Client: The target is a carrier domain-containing protein from Alteromonadales.

Target sequence: MADFKEVYEEIVELILELKDFEEEDISAGMSFEELSLDSLDFIEMQVSMKKKFQVVIKPEVFESGEISTLSQMCDYVVSLQEEAVA

Starting nanobody, numbered sequentially along the chain: DVQLVESGGGLVHPGGSLRLSCAASGRTSHVLLDGWFRQAPGKDREFVAAITWNARLIYYADSVQGRFTISRDNDKNSVYLQMNSLKPEDTAVYYCAASLDVLGPTLPEQYDYWGRGTQVTVSS

Folding the sequences together gives this model.
């Protein structure tokens, strides 16, 4: 099971691959808007989280505003793993 | 909640060395940044050093660059400050601090949890 820090590190690495940030420019409190994430980036994130952590992120989570920051996304991914039946 | 406990302070002569330890316990899963600050009598708390949870980003105040080394041991939930070539002006209470974010590593207001401090005295 991945913890918050492990998920955070993987998502930061993905953002660094997709966007023109340096690692020191990224912080846990940044919104998806501040991270310049578009719909294609969210698709990449969904694919990555499914491959790396075996969790399925529904697209409406990004659209609803319920999860809007990097930290909240990480908490959500951790929580999805905890809901999985072992 | 995160609890931080400093240790390793003491009295040393100029040119001497000390190693400070900061042990973290409690809900440490979201701690992304650890720092050391110090406060001399009558002065504001000042930044000394900071390290991210993955140790990829490390920051030092200019006054300690090259003399102090911050490091971490994630298995022990501990952060260390190796202080070499100590000077009388390094005399202060040293505080470890932890943040839930990596923003503003030199700013005390960005840190969410603080230890009680450990006294370092450098005197001949």
């Amino acid at each position: 099971m991945a913890d918050f820090k492990e998920v955070y590190e993987e998502i930061v690495e993905l953002i660094l691959e997709l966007k023109d940030f340096e690692e020191e420019d990224i912080s846990a409190g940044m919104s998806f808007e501040e991270l310049s994430l578009d719909s294609l980036d969210f698709i990449e994130m969904q694919v990555s989280m499914k491959k790396k952590f075996q969790v399925v992120i529904k697209p409406e989570v990004f659209e609803s505003g319920e999860i809007s920051t990097l930290s909240q996304m990480c908490d959500y991914v951790v929580s999805l793993q905890e809901e999985a039946v072992a | 909640d995160v609890q931080l406990v400093e240790s390793g302070g003491g009295l040393v002569h100029p040119g001497g060395s000390l190693r400070l330890s900061c042990a973290a316990s409690g809900r440490t899963s979201h701690v992304l940044l650890d720092g050391w600050f110090r406060q001399a009598p009558g002065k504001d708390r000042e930044f000394v050093a900071a390290i991210t949870w993955n140790a990829r980003l490390i920051y030092y105040a200019d006054s300690v660059q090259g003399r102090f080394t911050i490091s971490r041991d994630n298995d022990k939930n501990s952060v260390y400050l190796q202080m070499n070539s100590l000077k009388p002006e390094d005399t202060a209470v040293y505080y470890c601090a932890a943040s839930l974010d990596v923003l503003g590593p030199t700013l005390p207001e960005q840190y969410d949890y603080w230890g009680r401090g450990t006294q370092v005295t450098v005197s001949s």

Consultant: Every structure and outcome here comes from prediction, and no affinity has been measured.

Client: Before I put L103F on the order sheet, does it hurt binding?

Consultant: No, it is predicted to be essentially neutral. Binder L103, in CDR3, only grazes target S27, and phenylalanine does the same. The larger hydrophobic group finds nothing new to rest against, so the starting sequence remains the working design.

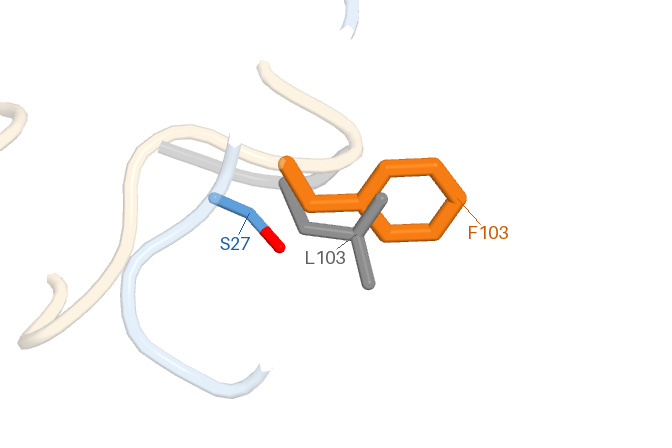
L103F beside target S27, with the old side chain in gray, the new one in orange and target residues in blue. Dashes in these pictures mark polar contacts in a single prediction; a bond that most other predictions lack is treated as absent in the text.

Client: Can I order S29R+L32V without worrying about losing binding?

Consultant: No, predicted binding drops sharply. In CDR1, S29 brushes target F4 and K5, while L32 rests against F4 and Y8. The variant has no reliable docked arrangement. Valine may be too short to reach those aromatic rings, or arginine may be repelled by K5, but the pair cannot tell us which. Neither is kept.

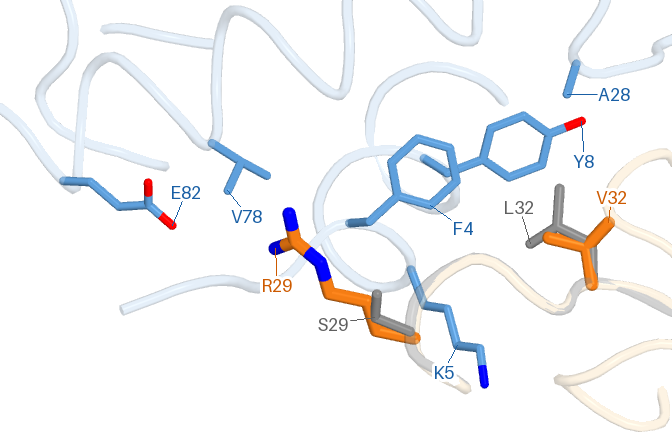
S29R+L32V laid onto the earlier pose, near target F4, K5 and Y8.

Client: How should L103R rank against the working design?

Consultant: Above it, by prediction. Where leucine skims only target S27, arginine lightly touches D25, S27 and M30. Elsewhere, binder R56 gains a salt bridge to target E13. A positive charge plausibly suits this acidic surface, although R103 forms no salt bridge itself. This becomes the working design.

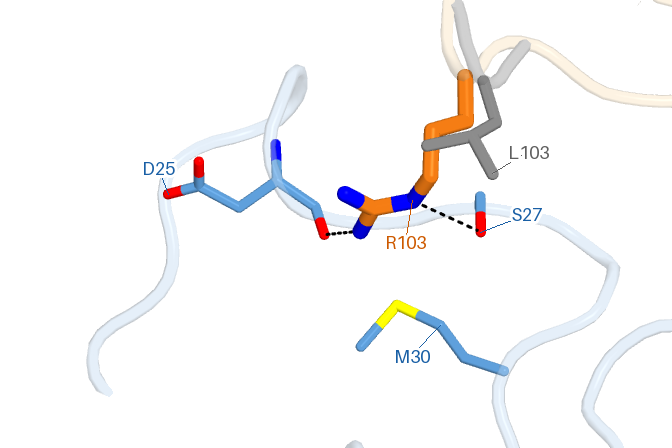
L103R with target D25, S27 and M30.

Client: Would D101G make the binder better?

Consultant: Probably not; it looks far worse in the model. D101 in CDR3 lies against target S27 and A28 and hydrogen-bonds to the backbone of A28 and G29. With glycine, no dependable pose emerges. Losing the side chain likely removes an anchor on this target loop, and may loosen CDR3 too. D101 stays.

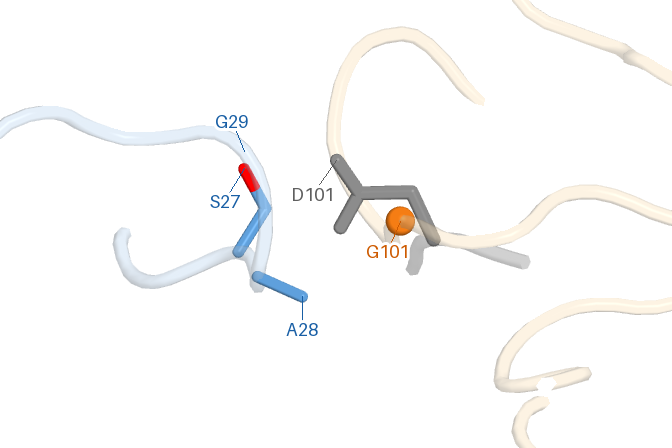
D101G with target S27, A28 and G29.

Client: Does L100E+Q110R+D112A hurt binding?

Consultant: Yes, binding is expected to suffer. All three sit in CDR3, where L100 just reaches target A28 and the other two make no lasting contact. The variant cannot be placed with confidence. Adding glutamate near an acidic target could be unfavorable, but no substitution is isolated here, and we keep none.

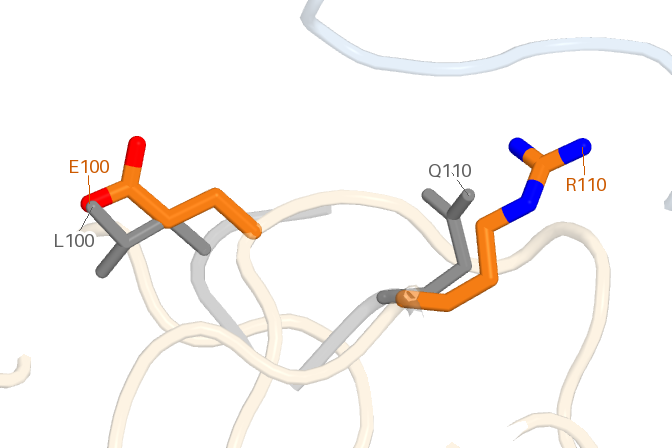
The L100E and Q110R substitutions, with no target residue close enough to draw.

Client: Can I order W53Y without losing binding?

Consultant: Yes, predicted binding improves. Tryptophan at this CDR2 position lies against K5, Y8 and E9 on a target helix, and tyrosine keeps the same partners. Binder R56 actually loses its salt bridge to target E13, so the contacts don't explain the gain. Perhaps the smaller, more polar ring fits better among charged side chains. W53Y joins the working design.

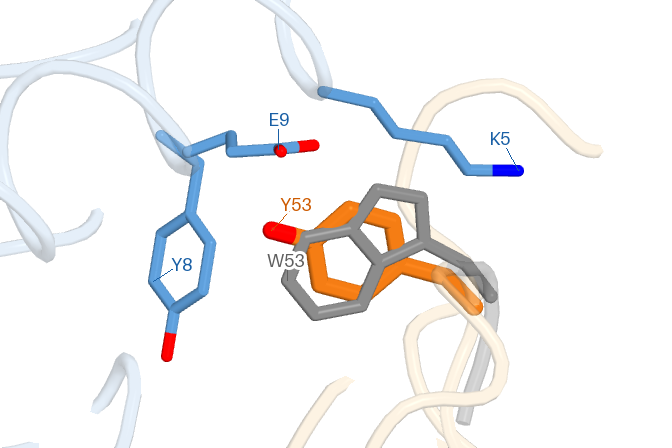
W53Y against target K5, Y8 and E9.

Client: Where does L57W rank?

Consultant: Far below the working design in predicted binding. L57 in CDR2 contacts target E23 and E24, whereas tryptophan holds only E23. Binder Y53 also loses its packing against target E9, although D101 gains a hydrogen bond to target S27. The bulky ring may unsettle how CDR2 sits in this design, so we leave it out.

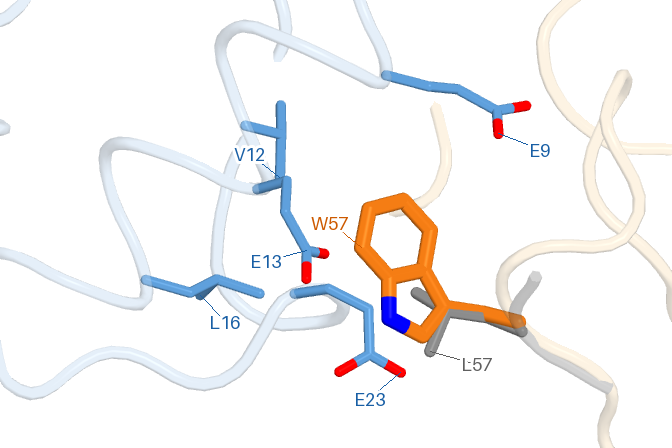
L57W with the old binder laid onto the new pose, near target E9, V12, E13, L16 and E23.

Client: Would L57W+R103P+D112A make the binder better?

Consultant: Probably, yes, according to the prediction. W57 trades leucine's contact with target E24 for L16 and keeps E23. P103 gives up arginine's hydrogen bond to target S27 but nestles against E24, I26 and S27. Position 112 stays clear of the target.

CDR1 also rearranges. S29 now meets target D3 and forms a backbone-to-backbone hydrogen bond with K5, and L32 reaches K5. Hydrogen bonds from binder H30 to target D75 and from V31 to K5 disappear, as does Y53's contact with target Y8.

Since L57W alone fares badly, its companions make the difference, perhaps through proline stiffening CDR3, though D112A cannot be excluded. All three go forward.

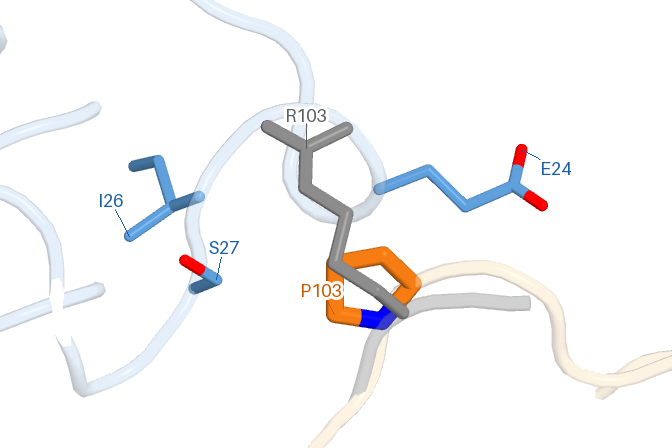
R103P with the old binder laid onto the new pose, beside target E24, I26 and S27.

Client: Before I order V31Q+W57N+P103N, does it hurt binding?

Consultant: Yes, the predicted loss is large, and no convincing pose remains. V31 has only a glancing contact with target K5, but W57 covers L16 and E23, and P103 covers E24, I26 and S27. Replacing both rings with small polar side chains plausibly strips away useful packing, though the blame cannot be divided. The working design is unchanged.

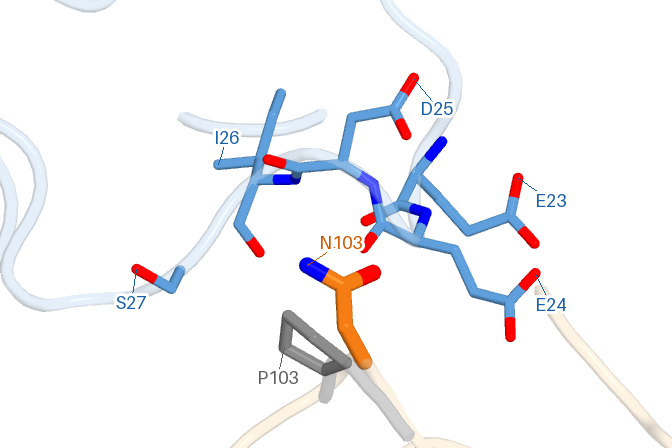
P103N laid onto the earlier pose, near target E23 through S27.

Client: Is I58T safe to order?

Consultant: Yes, modelled binding holds steady. Although position 58 is in CDR2 beside W57, neither isoleucine nor threonine engages the target consistently, which probably explains the tolerance. With nothing gained, I58 stays.

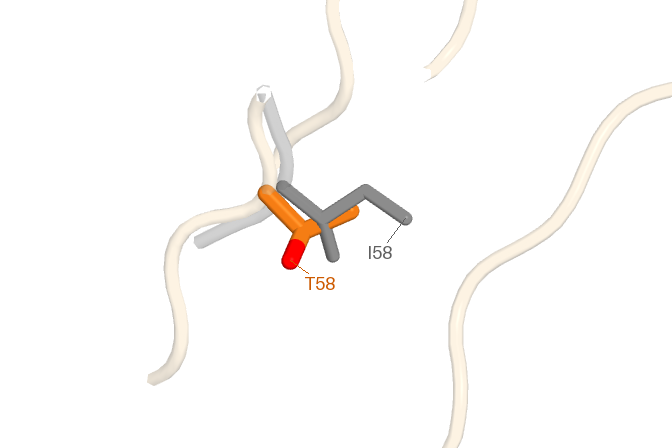
I58T, with no target residue near enough to show.

Client: How should I rank Y53W+W57G+I58T?

Consultant: Far below the working design, as computed. Y53 contacts target K5, E6 and E9, with a backbone hydrogen bond to E9; W53 contacts K5, Y8 and E9 without that bond. Glycine gives up W57's hold on target L16 and E23, and T58 remains uninvolved.

The pose shifts. Binder H30, V31 and N54 hydrogen-bond to target D75, K5 and E23 respectively, while S29 loses D3 and K5, and L32 loses K5. I58T is neutral alone, so suspicion falls on the other two. Nothing carries forward.

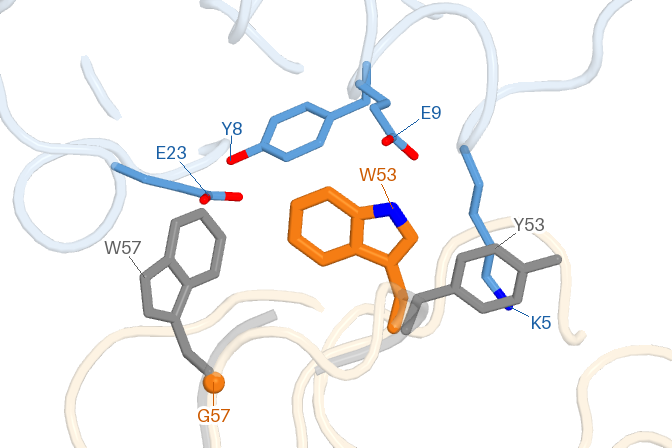
Y53W and W57G with the old binder laid onto the new pose, near target K5, Y8, E9 and E23.

Client: Would P105H+Q110R be an improvement?

Consultant: Probably, yes; predicted binding is better. P105 in CDR3 hardly reaches target E24, whereas histidine settles against it, a reasonable polar partner for a carboxylate. R110, like the glutamine before it, makes no stable contact, but its charge could help at a distance from an acidic target. Their contributions are not separated, and both enter the working design.

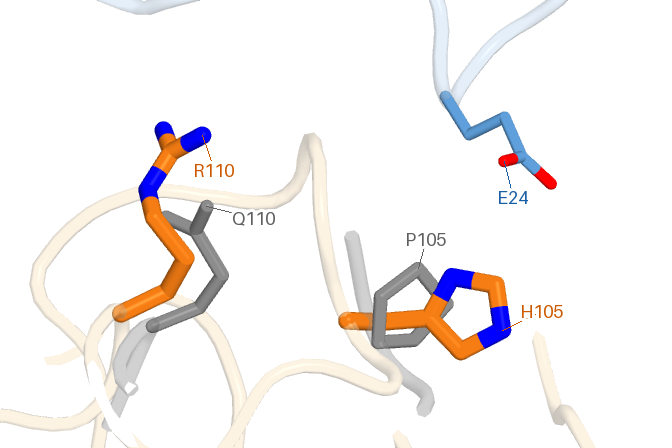
P105H+Q110R, with target E24.

Client: Does I58T hurt binding in this new background?

Consultant: No, it again comes out essentially neutral in the prediction. Position 58 still stays off the target. Nearby, binder Y53 gains packing against target E9 while W57 loses V12, with no evident net effect. We keep isoleucine.

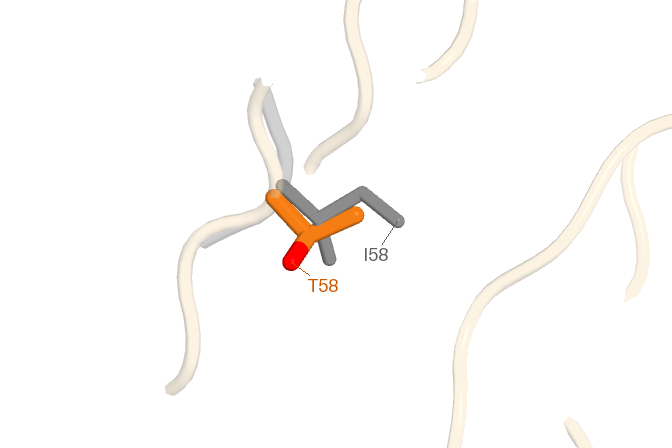
I58T, with no target residue within drawing range.

Client: Can I order H105D without worrying?

Consultant: No, binding is predicted to drop. Histidine rests against target E24, and aspartate puts a negative charge close to that negative side chain, so repulsion is the likely cost. Binder D101 also loses its hydrogen bond to target S27, and a new salt bridge from R56 to target E9 does not compensate. H105 stays.

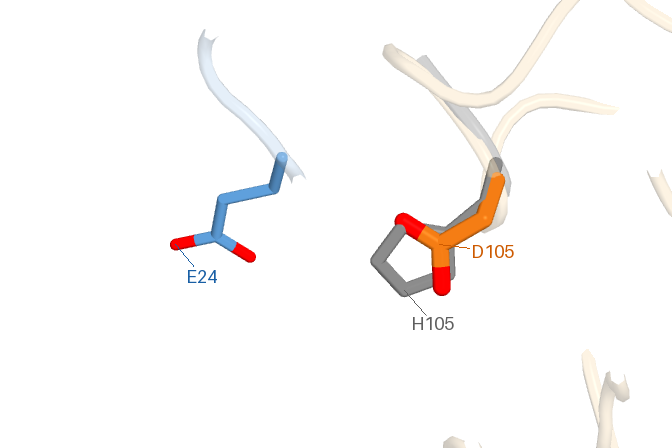
H105D next to target E24.

Client: Where does Y53R+Y59E rank?

Consultant: Far below the working design in the model, with no trustworthy pose. Y53 lies against target K5 and E6 and makes a backbone hydrogen bond to E9. Y59, also in CDR2, hydrogen-bonds to target E23 and leans on E24. Arginine would sit near the positive K5 and glutamate near two acids, so either could introduce repulsion. Both are set aside.

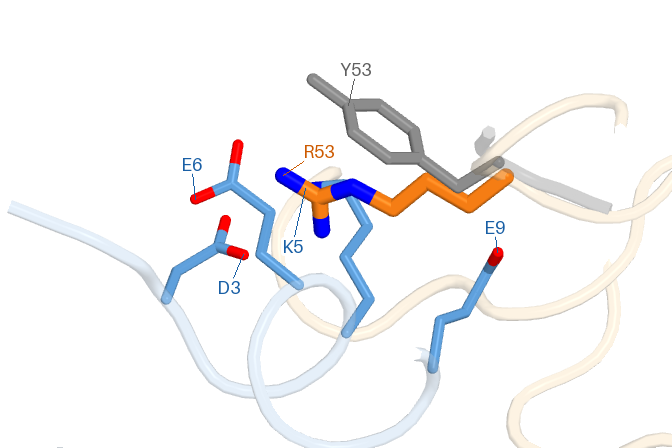
Y53R laid onto the earlier pose, near target D3, K5, E6 and E9.

Client: Would Y53W on its own make the binder better?

Consultant: Probably not; the prediction is far worse. Tryptophan contacts target K5 and E9 but lacks tyrosine's contact with E6 and the backbone hydrogen bond to E9. Binder S29 loses target D3 and K5, and L32 loses F4. The H30 and V31 hydrogen bonds to target D75 and K5 return, and R56 forms a salt bridge to target E23, but these are not enough. The larger ring appears to disturb neighboring CDR1, so Y53 stays.

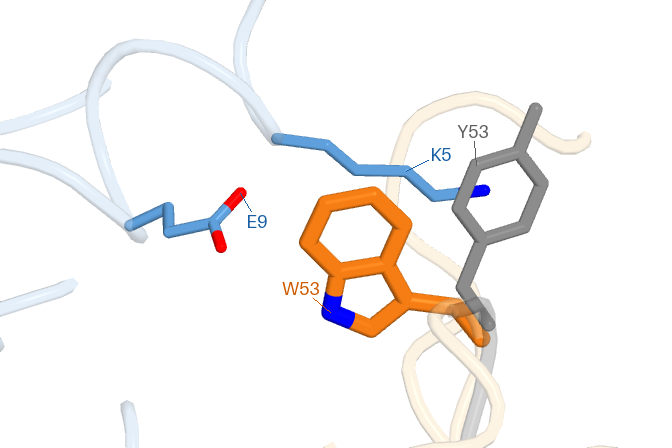
Y53W with the old binder laid onto the new pose, beside target K5 and E9.

Client: Before I put H30N on the order sheet, does it hurt binding?

Consultant: No, predicted binding is about the same. Histidine and asparagine both sit against target F4, suggesting that this CDR1 contact does not need a ring. The working design keeps H30.

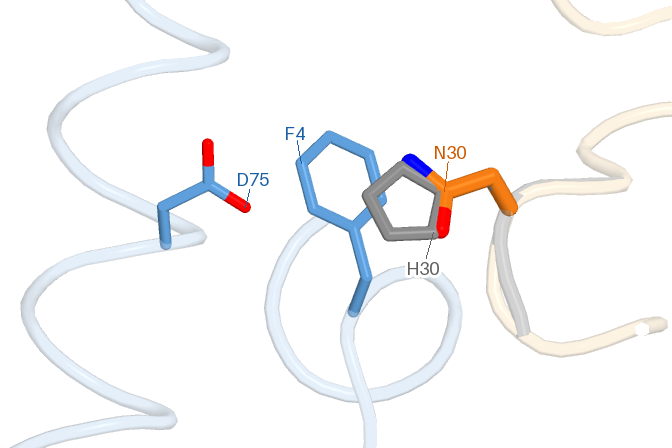
H30N near target F4 and D75.

Client: Can I order Y59P without losing binding?

Consultant: Yes, binding is expected to improve. Proline gives up tyrosine's hydrogen bond to target E23 and its contact with E24, and makes no regular contact of its own. Around it, binder T52 gains packing against target E23, Y53 does so against E9, and R56 forms a salt bridge to E9. Meanwhile N54 loses a backbone hydrogen bond to target E9, and W57 loses V12 and L16. The benefit seems indirect, perhaps a reseating of CDR2. Y59P joins the working design.

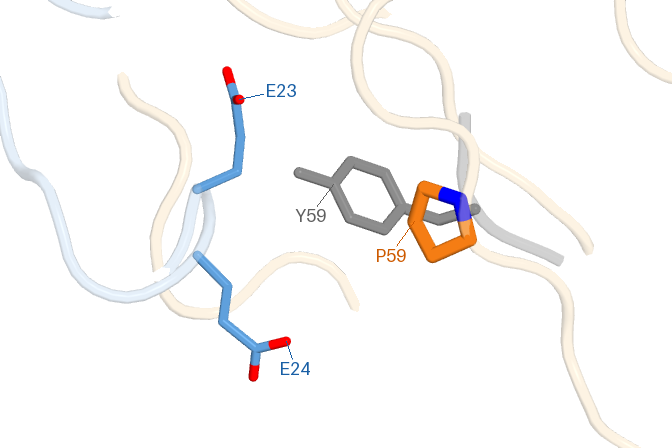
Y59P near target E23 and E24.

Client: How should L32W rank against it?

Consultant: Far below, in predicted binding. Tryptophan keeps leucine's partners, target F4, K5 and Y8, and adds E9. Binder R56 gains packing against target E9 and V12, and P103 against Y8. However, S29 loses target D3 and its backbone bond with K5, and T52 loses E23. The ring probably crowds a space that leucine already fills, so L32 stays.

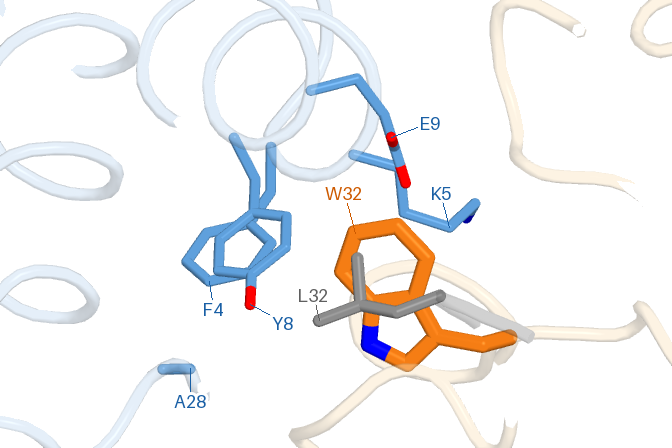
L32W among target F4, K5, Y8, E9 and A28.

Client: Which design comes out best overall?

Consultant: The one carrying W53Y+L57W+Y59P+L103P+P105H+Q110R+D112A. Its predicted binding is far better than that of the start, and its interface is modelled with confidence.

Final sequence: DVQLVESGGGLVHPGGSLRLSCAASGRTSHVLLDGWFRQAPGKDREFVAAITYNARWIPYADSVQGRFTISRDNDKNSVYLQMNSLKPEDTAVYYCAASLDVPGHTLPERYAYWGRGTQVTVSS

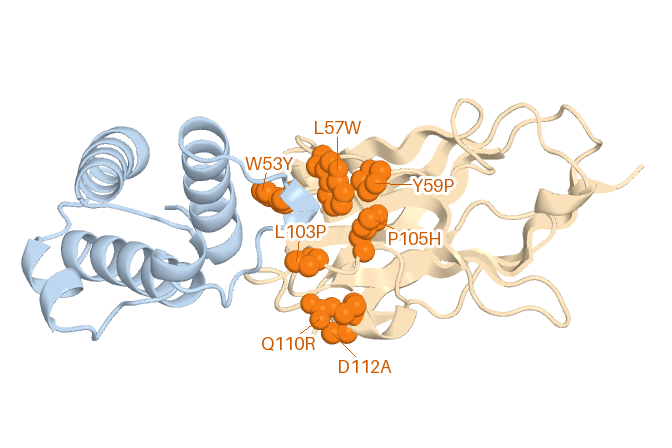
The final complex, with the target pale blue, the binder pale orange and side chains that differ from the start as orange spheres.

Client: What does this target want from a binder?

Consultant: The predictions favor a close fit from all three loops. In CDR1, that means backbone hydrogen bonds from T28 and S29 to target K5, and a medium-sized hydrophobic side chain, L32, against F4, K5 and Y8. Position 30 accepts histidine or asparagine.

In CDR2, they favor tyrosine at 53 against target K5, E6 and E9. Polar N54 hydrogen-bonds to target E9, and positive R56 pairs with E9 and E23, though neither is varied here. W57 covers target E23 and E24, but wins only together with R103P+D112A. Proline at 59 seems to help indirectly, while 58 tolerates threonine.

In CDR3, they favor keeping D101 to hydrogen-bond with the target loop at S27 and A28, a compact proline at 103 against I26 and S27, and histidine over aspartate at 105.

They disfavor tryptophan at 32 or 53, glycine at 101 and a negative charge beside target E24. An added contact is no gain in itself if the side chain making it displaces its neighbors.